# Side-chain replacements in a minibinder for an HD domain-containing protein

The target is an HD domain-containing protein from Alphaproteobacteria.

Target sequence: MLTDRFDEALAYASRLHRAQVRKGTSIPYVSHLMSVCALVLEHGGTEDQAIAALLHDAAEDQGGAQTLAEIEGRFGKAVAAIVADCTDSWVEPKPPWRARKEAYLAALPHKPPASLLVSLADKTHNARAILADYRTIGPAIWDRFTGGRDGTLWYYGALRDVFGVACPGPLAAELGRTIGALGSSFATADLPHEKGEAIAKGRMAPEHDHLNALLEDE

Starting binder: MTEEEKRELLGLIAFARSAGFYKKLYKEGKISKEEYIEALKRIIKAFKMGGYKFFQNRTEEELLEIAKKL

Predicted complex (target, then binder):
């Protein structure tokens, strides 16, 4: 059940992102925040996770460490921890796009479950927005993404594979279907999952030949 | 599967996807061999810093050879 804390978070997110729009559009950024929040709630998220969803870009986009401290003071440590986990970069200027996404992917398996749901909702909404825009303006959409078509599809394909194992369920499946609809599909996580599990349990030596065979069998 | 084993699996999945992506770009002529090797070194560094056991006892040179086969 949501309380007055949620009402405060909604108003705070709206004020904080008031001048911000979705990249390449005139759509108010709060549209994204509300959509991510809705996905979190629809998939069993707590009030803390819903508040964190509303605020997940606040530190990255609107004030860094100072904004994170304000979020902690207003909404508590649990919310602030999730927001921190959702922040790619704490510095300006940001590192190059590919380096940031590589670092994000390397860190993703260590995220607590509370942060993973919010992150999955965020990436699912972003993927749905990309698909919708692609259906409207076609390949021109890739001009809006620093990584281009290849980089964007790589990044979201990797996210699908990781989330499919980390957070199995309807939301991860939605992400996978959305990426599939963009007309680019990497091999599912099933092959790396099975061989990775054997390596993790010590049943197979992680030799380059074994790993190579895993990825090329399909 | 334990939490530790799950985390290791997820790390290997993410690494393999990243290594495979750069191999594809290299094979398609979109990046040079030098750019490909530098990208592999960058992701190896990221995953070593992540503390995954697969990476913990392997040298960069060993991991480069593994990554090139992905």
């Amino acid at each position: 059940m949501l309380t007055d804390r949620f009402d405060e978070a909604l108003a705070y997110a709206s004020r904080l992102h008031r001048a911000q729009v979705r990249k390449g559009t005139s759509i108010p950024y709060v549209s994204h925040l509300m959509s991510v929040c809705a996905l979190v709630l629809e998939h069993g998220g707590t009030e803390d996770q819903a508040i964190a969803a509303l605020l997940h870009d606040a530190a990255e986009d609107q004030g860094g460490a100072q904004t994170l401290a304000e979020i902690e003071g207003r909404f508590g440590k649990a919310v602030a921890a999730i927001v921190a986990d959702c922040t790619d970069s704490w510095v300006e200027p940001k590192p190059p796009w590919r380096a940031r996404k590589e670092a994000y992917l390397a860190a993703l398996p260590h995220k607590p479950p509370a942060s993973l749901l919010v992150s999955l909702a965020d990436k699912t909404h972003n993927a749905r927005a990309i698909l919708a825009d692609y259906r409207t303006i076609g390949p021109a959409i890739w001009d809006r993404f620093t990584g281009g078509r290849d980089g964007t599809l790589w990044y979201y394909g990797a996210l699908r594979d990781v989330f499919g194992v980390a957070c199995p369920g309807p939301l991860a499946a939605e992400l996978g279907r959305t990426i599939g609809a963009l007309g680019s599909s990497f091999a599912t996580a099933d092959l790396p999952h099975e061989k990775g599990e054997a390596i993790a349990k010590g049943r197979m030596a992680p030799e380059h030949d074994h790993l190579n065979a895993l990825l090329e069998d399909e | 599967m334990t939490e530790e084993e799950k985390r290791e699996l997820l790390g290997l999945i993410a690494f393999a996807r990243s290594a495979g992506f750069y191999k594809k770009l290299y094979k398609e002529g979109k990046i040079s061999k030098e750019e490909y090797i530098e990208a592999l070194k960058r992701i190896i560094k990221a995953f070593k810093m992540g503390g995954y056991k697969f990476f913990q006892n392997r040298t960069e040179e060993e991991l480069l050879e593994i990554a090139k086969k992905l």

Nothing here was measured: every structure and every effect on binding is a computed prediction.

## Mutant 1: I13L + G20R

I13L + G20R ranked far higher than the starting design and became the incumbent. Both positions lie in the binder's first helix. L13 kept isoleucine's contact with target D161 and also reached L214. G20 had made no lasting contact, whereas R20 hydrogen-bonded to target N212 and lay against L215. The wider reach may have outweighed contacts lost by binder R7 and F21, though neither replacement can be credited alone.

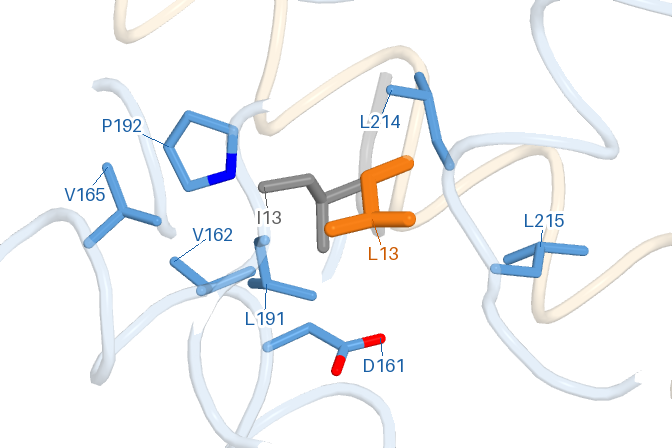
I13L near target D161, L214 and L215, with the old side chain gray, the new one orange and target residues blue. In every panel, a dashed line is a polar contact in that particular model; a bond that most other predictions lack is treated as absent in the text.

## Mutant 2: L70F

L70F left the ranking about level and was not kept. The binder's last residue had rested against target H208 and L211, while phenylalanine found no regular partner. Those contacts apparently counted for little.

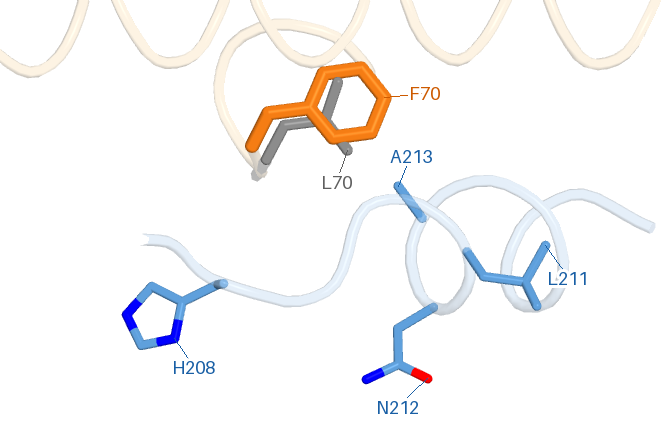
L70F beside target H208, L211 and N212.

## Mutant 3: F21Y

Predicted binding was essentially unchanged by F21Y, so F21 stayed. Either ring, projecting from the first helix, packed against target D150, G151 and W154. The added hydroxyl brought no new interaction.

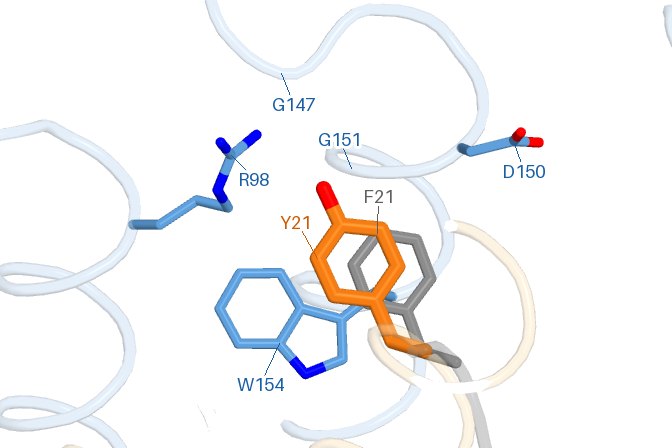
F21Y among target D150, G151 and W154.

## Mutant 4: L12V + Y52W

L12V + Y52W ranked far lower and was discarded. In the incumbent, first-helix L12 touched target L211, while the loop residue Y52 hydrogen-bonded to the backbone of target A106 and nestled against A106, P109 and H110. The mutant could not be placed reliably on the target. Valine's shorter reach or tryptophan's bulk and missing hydroxyl could be responsible.

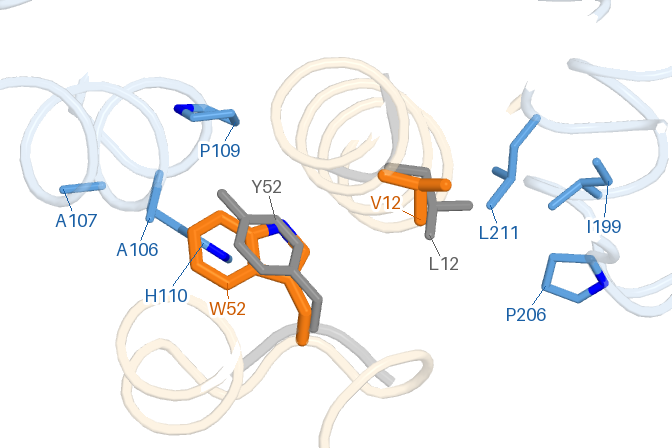
Y52W and L12V overlaid on the earlier pose, with target A106, P109, H110 and L211.

## Mutant 5: S18T

S18T was predicted to bind more tightly and took over as the incumbent. Like serine, threonine at this first-helix position hydrogen-bonded to target W154 and packed against it. Binder F21 also regained contact with target R98. The extra methyl group may have made the fit snugger while preserving the hydroxyl.

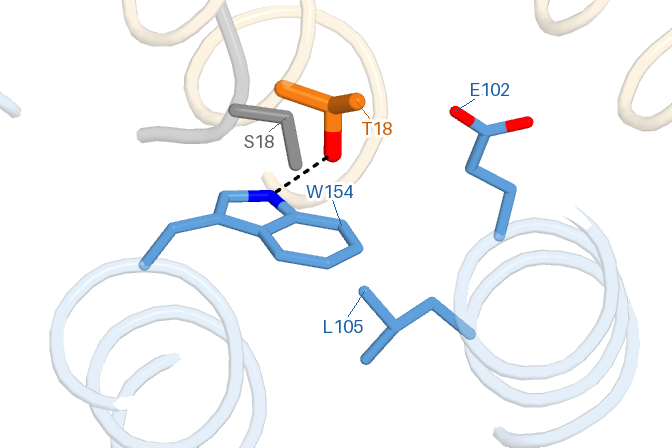
S18T next to target W154, L105 and E102.

## Mutant 6: I43H

I43H was expected to hurt badly, and the incumbent stood. I43, in the second helix, had leaned on target E102; with histidine there, no dependable binding arrangement emerged. A polar ring may fit poorly in a space suited to a branched hydrocarbon.

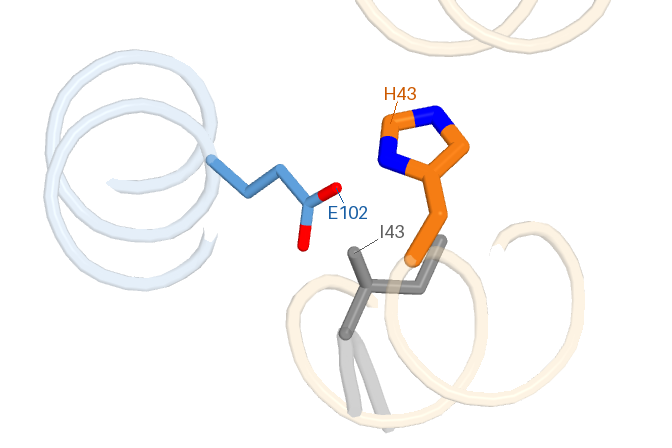
I43H and target E102.

## Mutant 7: R42N + L70Y

R42N + L70Y fell far below the incumbent and was dropped. From the second helix, R42 had formed a salt bridge with target E102 and touched A99; the short, neutral asparagine did neither. Y70 met target H208, L211 and N212, where L70 had been disengaged in this incumbent, but this and other new contacts did not compensate. The lost salt bridge is the likelier cause, although R42N was never tried alone.

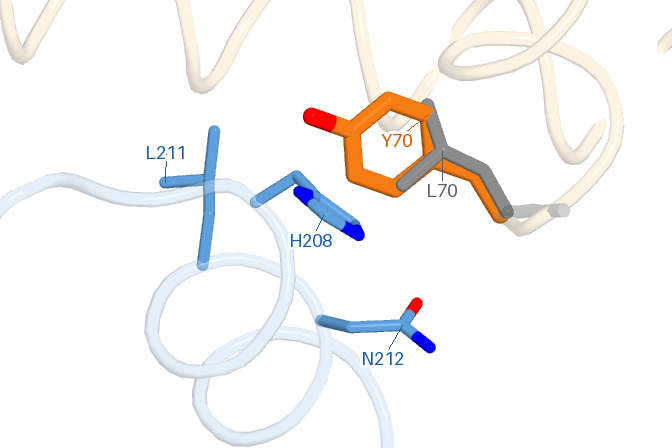
L70Y near target H208, L211 and N212, with the old binder overlaid on the new pose.

## Mutant 8: L10A

L10A ranked higher, giving a new incumbent. In the first helix, leucine had contacted target P109, V162, V165 and A166. Alanine kept all but A166, the binder shifted, and its L9 came against target V165. A smaller side chain perhaps let the helix settle more comfortably on this hydrophobic patch.

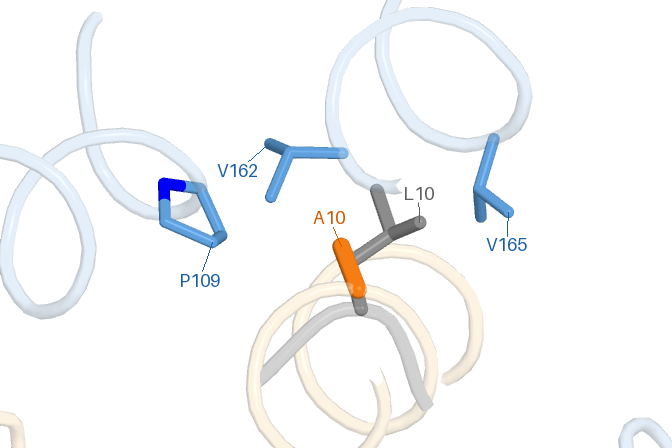
L10A facing target P109, V162 and V165, with the old binder overlaid on the new pose.

## Mutant 9: R58K

R58K made no real difference to the ranking and was set aside. Arginine in this binder loop had paired with target E207. Lysine retained the charge but lost the salt bridge as the binder shifted, suggesting that the pairing was dispensable.

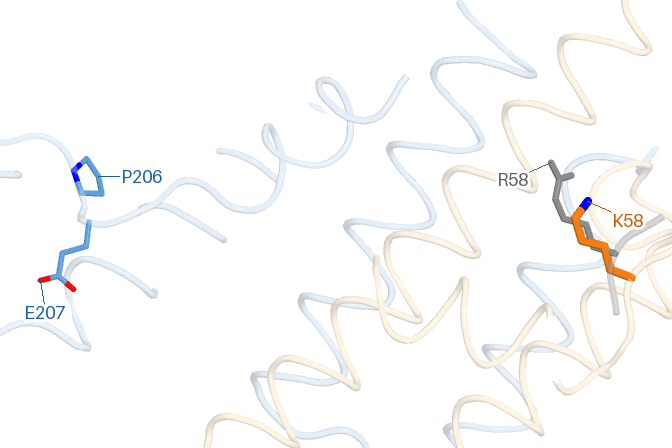
R58K near target P206 and E207.

## Mutant 10: E5D

With E5D, the ranking held steady and the incumbent remained. Near the start of the first helix, E5 had touched target A200 and K201. The binder moved and the shorter aspartate held no contact, at no evident cost.

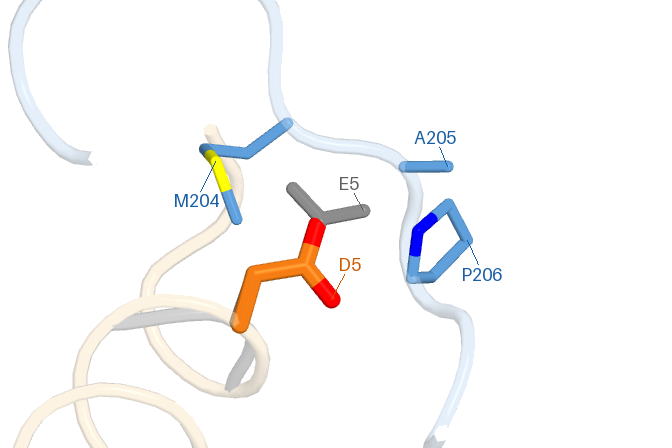
E5D with target M204, A205 and P206, the old binder overlaid on the new pose.

## Mutant 11: R17E

R17E was predicted to bind much more weakly and was not retained. R17 had reached from the first helix across target G157 and A158 to form a salt bridge with D161. The mutant adopted a different pose, with E17 against target P96. Repulsion from D161 plausibly drove the move.

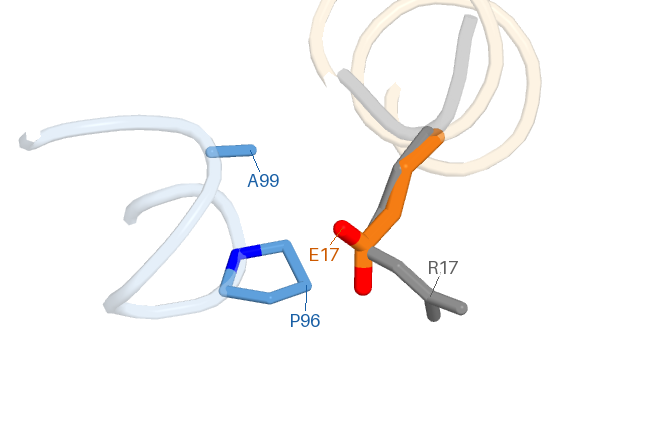
R17E with target P96 and A99, the old binder overlaid on the new pose.

## Mutant 12: L9R + L70R

L9R + L70R ranked about even with the incumbent, which stayed. In a shifted pose, first-helix R9 kept leucine's contact with target V165 but lost G196. R70 gave up target L211 for L214 and a hydrogen bond to the backbone of A213, while binder L13 picked up L211. Gains and losses may have balanced.

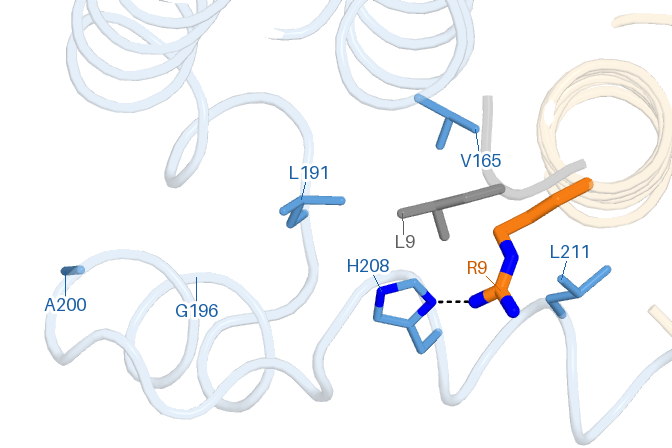
L9R near target V165, G196 and L211.

## Mutant 13: T18V + A46M

T18V + A46M ranked much lower and went no further. Valine lacks threonine's hydroxyl, and position 18 lost both its hydrogen bond and its packing with target W154. In the second helix, A46 had only grazed target A106, whereas M46 met A103. The binder shifted, parting its R42 from target A99 and its I43 from E102. Either the missing hydroxyl or crowding by methionine could have contributed.

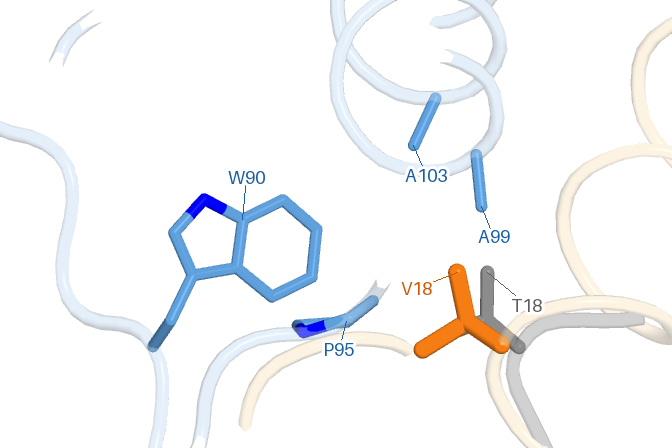
T18V with target W90, P95, A99 and A103, the old binder overlaid on the new pose.

## Mutant 14: Y22V

Y22V was expected to hurt, so tyrosine was kept. Y22 had extended from the first helix to pack against target R98 and E102, hydrogen-bonding to the latter. Valine scarcely reached either, which probably explains the decline. Binder R42 also ended up near the like-charged target R98.

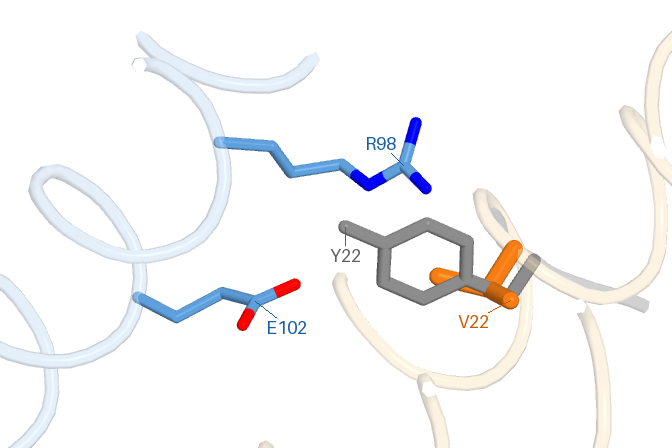
Y22V opposite target R98 and E102.

## Mutant 15: R17T + E28N

The ranking hardly moved with R17T + E28N, and neither replacement was carried forward. In a shifted pose, T17 still touched target A158 and hydrogen-bonded to D161 in place of the salt bridge. N28, late in the first helix, removed a negative charge near target D150. Position 17 thus seems able to manage with a neutral hydrogen-bond donor, though relief of repulsion at 28 may have masked a cost.

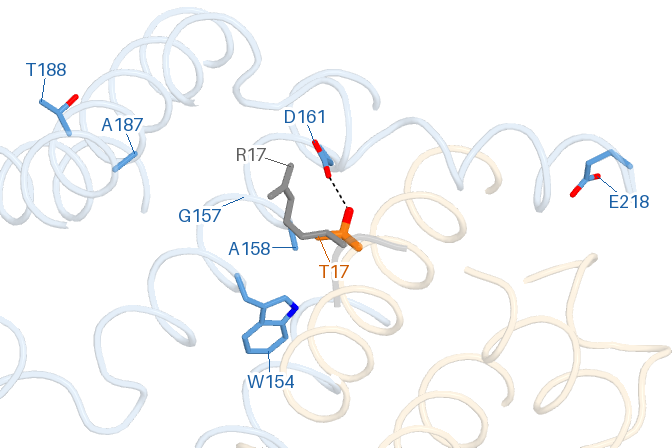
R17T beside target G157, A158 and D161.

## Mutant 16: E5D + L9Y

E5D + L9Y was predicted to bind about as tightly as the incumbent and did not displace it. The binder shifted, D5 again let go of target A200 and K201, and Y9 kept V165 but not G196. Leucine, arginine and tyrosine had all touched V165, suggesting that position 9 accepts varied chemistry.

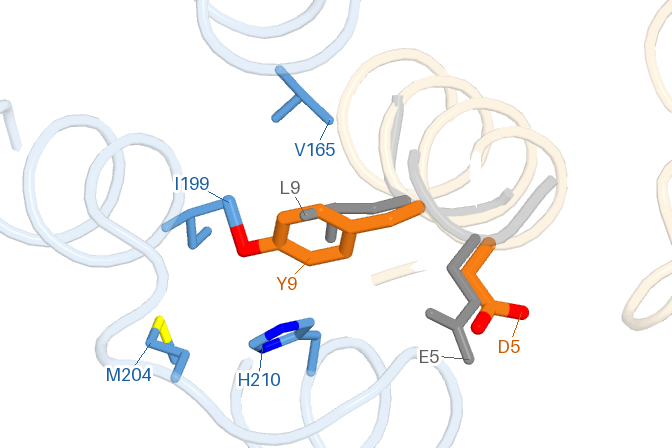
L9Y and E5D with target V165, I199 and M204, the old binder overlaid on the new pose.

## Mutant 17: G11A + T18V

G11A + T18V ranked far lower, leaving the incumbent in place. At position 11 in the first helix, alanine only brushed target P109, as glycine had. The binder shifted, and V18 packed against target E102 and W154 without a hydrogen bond. Both mutants containing T18V fell steeply, which implicates the lost hydroxyl, although each carried a second replacement.

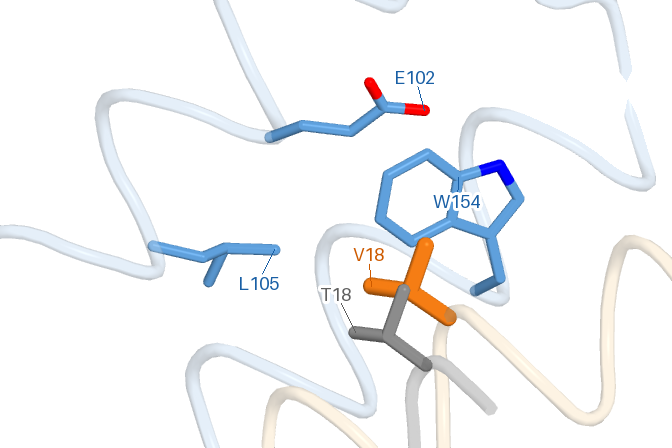
T18V among target E102, L105 and W154.

## The final design

The best design was mutant 8, carrying L10A + I13L + S18T + G20R. It ranked far higher than the start, and its interface was modelled with confidence.

Final binder: MTEEEKRELAGLLAFARTARFYKKLYKEGKISKEEYIEALKRIIKAFKMGGYKFFQNRTEEELLEIAKKL

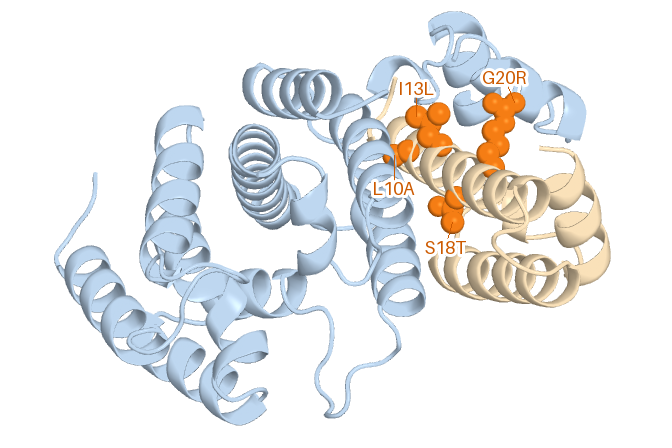
The final complex, with the target pale blue, the binder pale orange and side chains that differ from the start as orange spheres.

## What this target wants from a binder

Along the binder's first helix, the predictions favor a small residue at 10 against target P109, V162 and V165, threonine at 18 to hydrogen-bond with W154, and an aromatic ring at 21 over the same tryptophan. Position 17 suits a partner for target D161, either arginine or possibly a neutral donor. Binder L13 and R20, which finished against target D161 and L191 and against L215 respectively, were favored as a pair.

Around target E102, the predictions favor binder Y22 for its reach and hydrogen bond, I43 for packing, and probably R42 for its salt bridge. Binder Y52, against target A106, P109 and H110, and L12 seem worth keeping, though they were only changed together.

Binder positions 5, 9, 58 and 70 looked more forgiving. The predictions argue against an acid at 17, a short side chain at 22 and histidine at 43 and, less directly, against removing the hydroxyl at 18 or the positive charge at 42.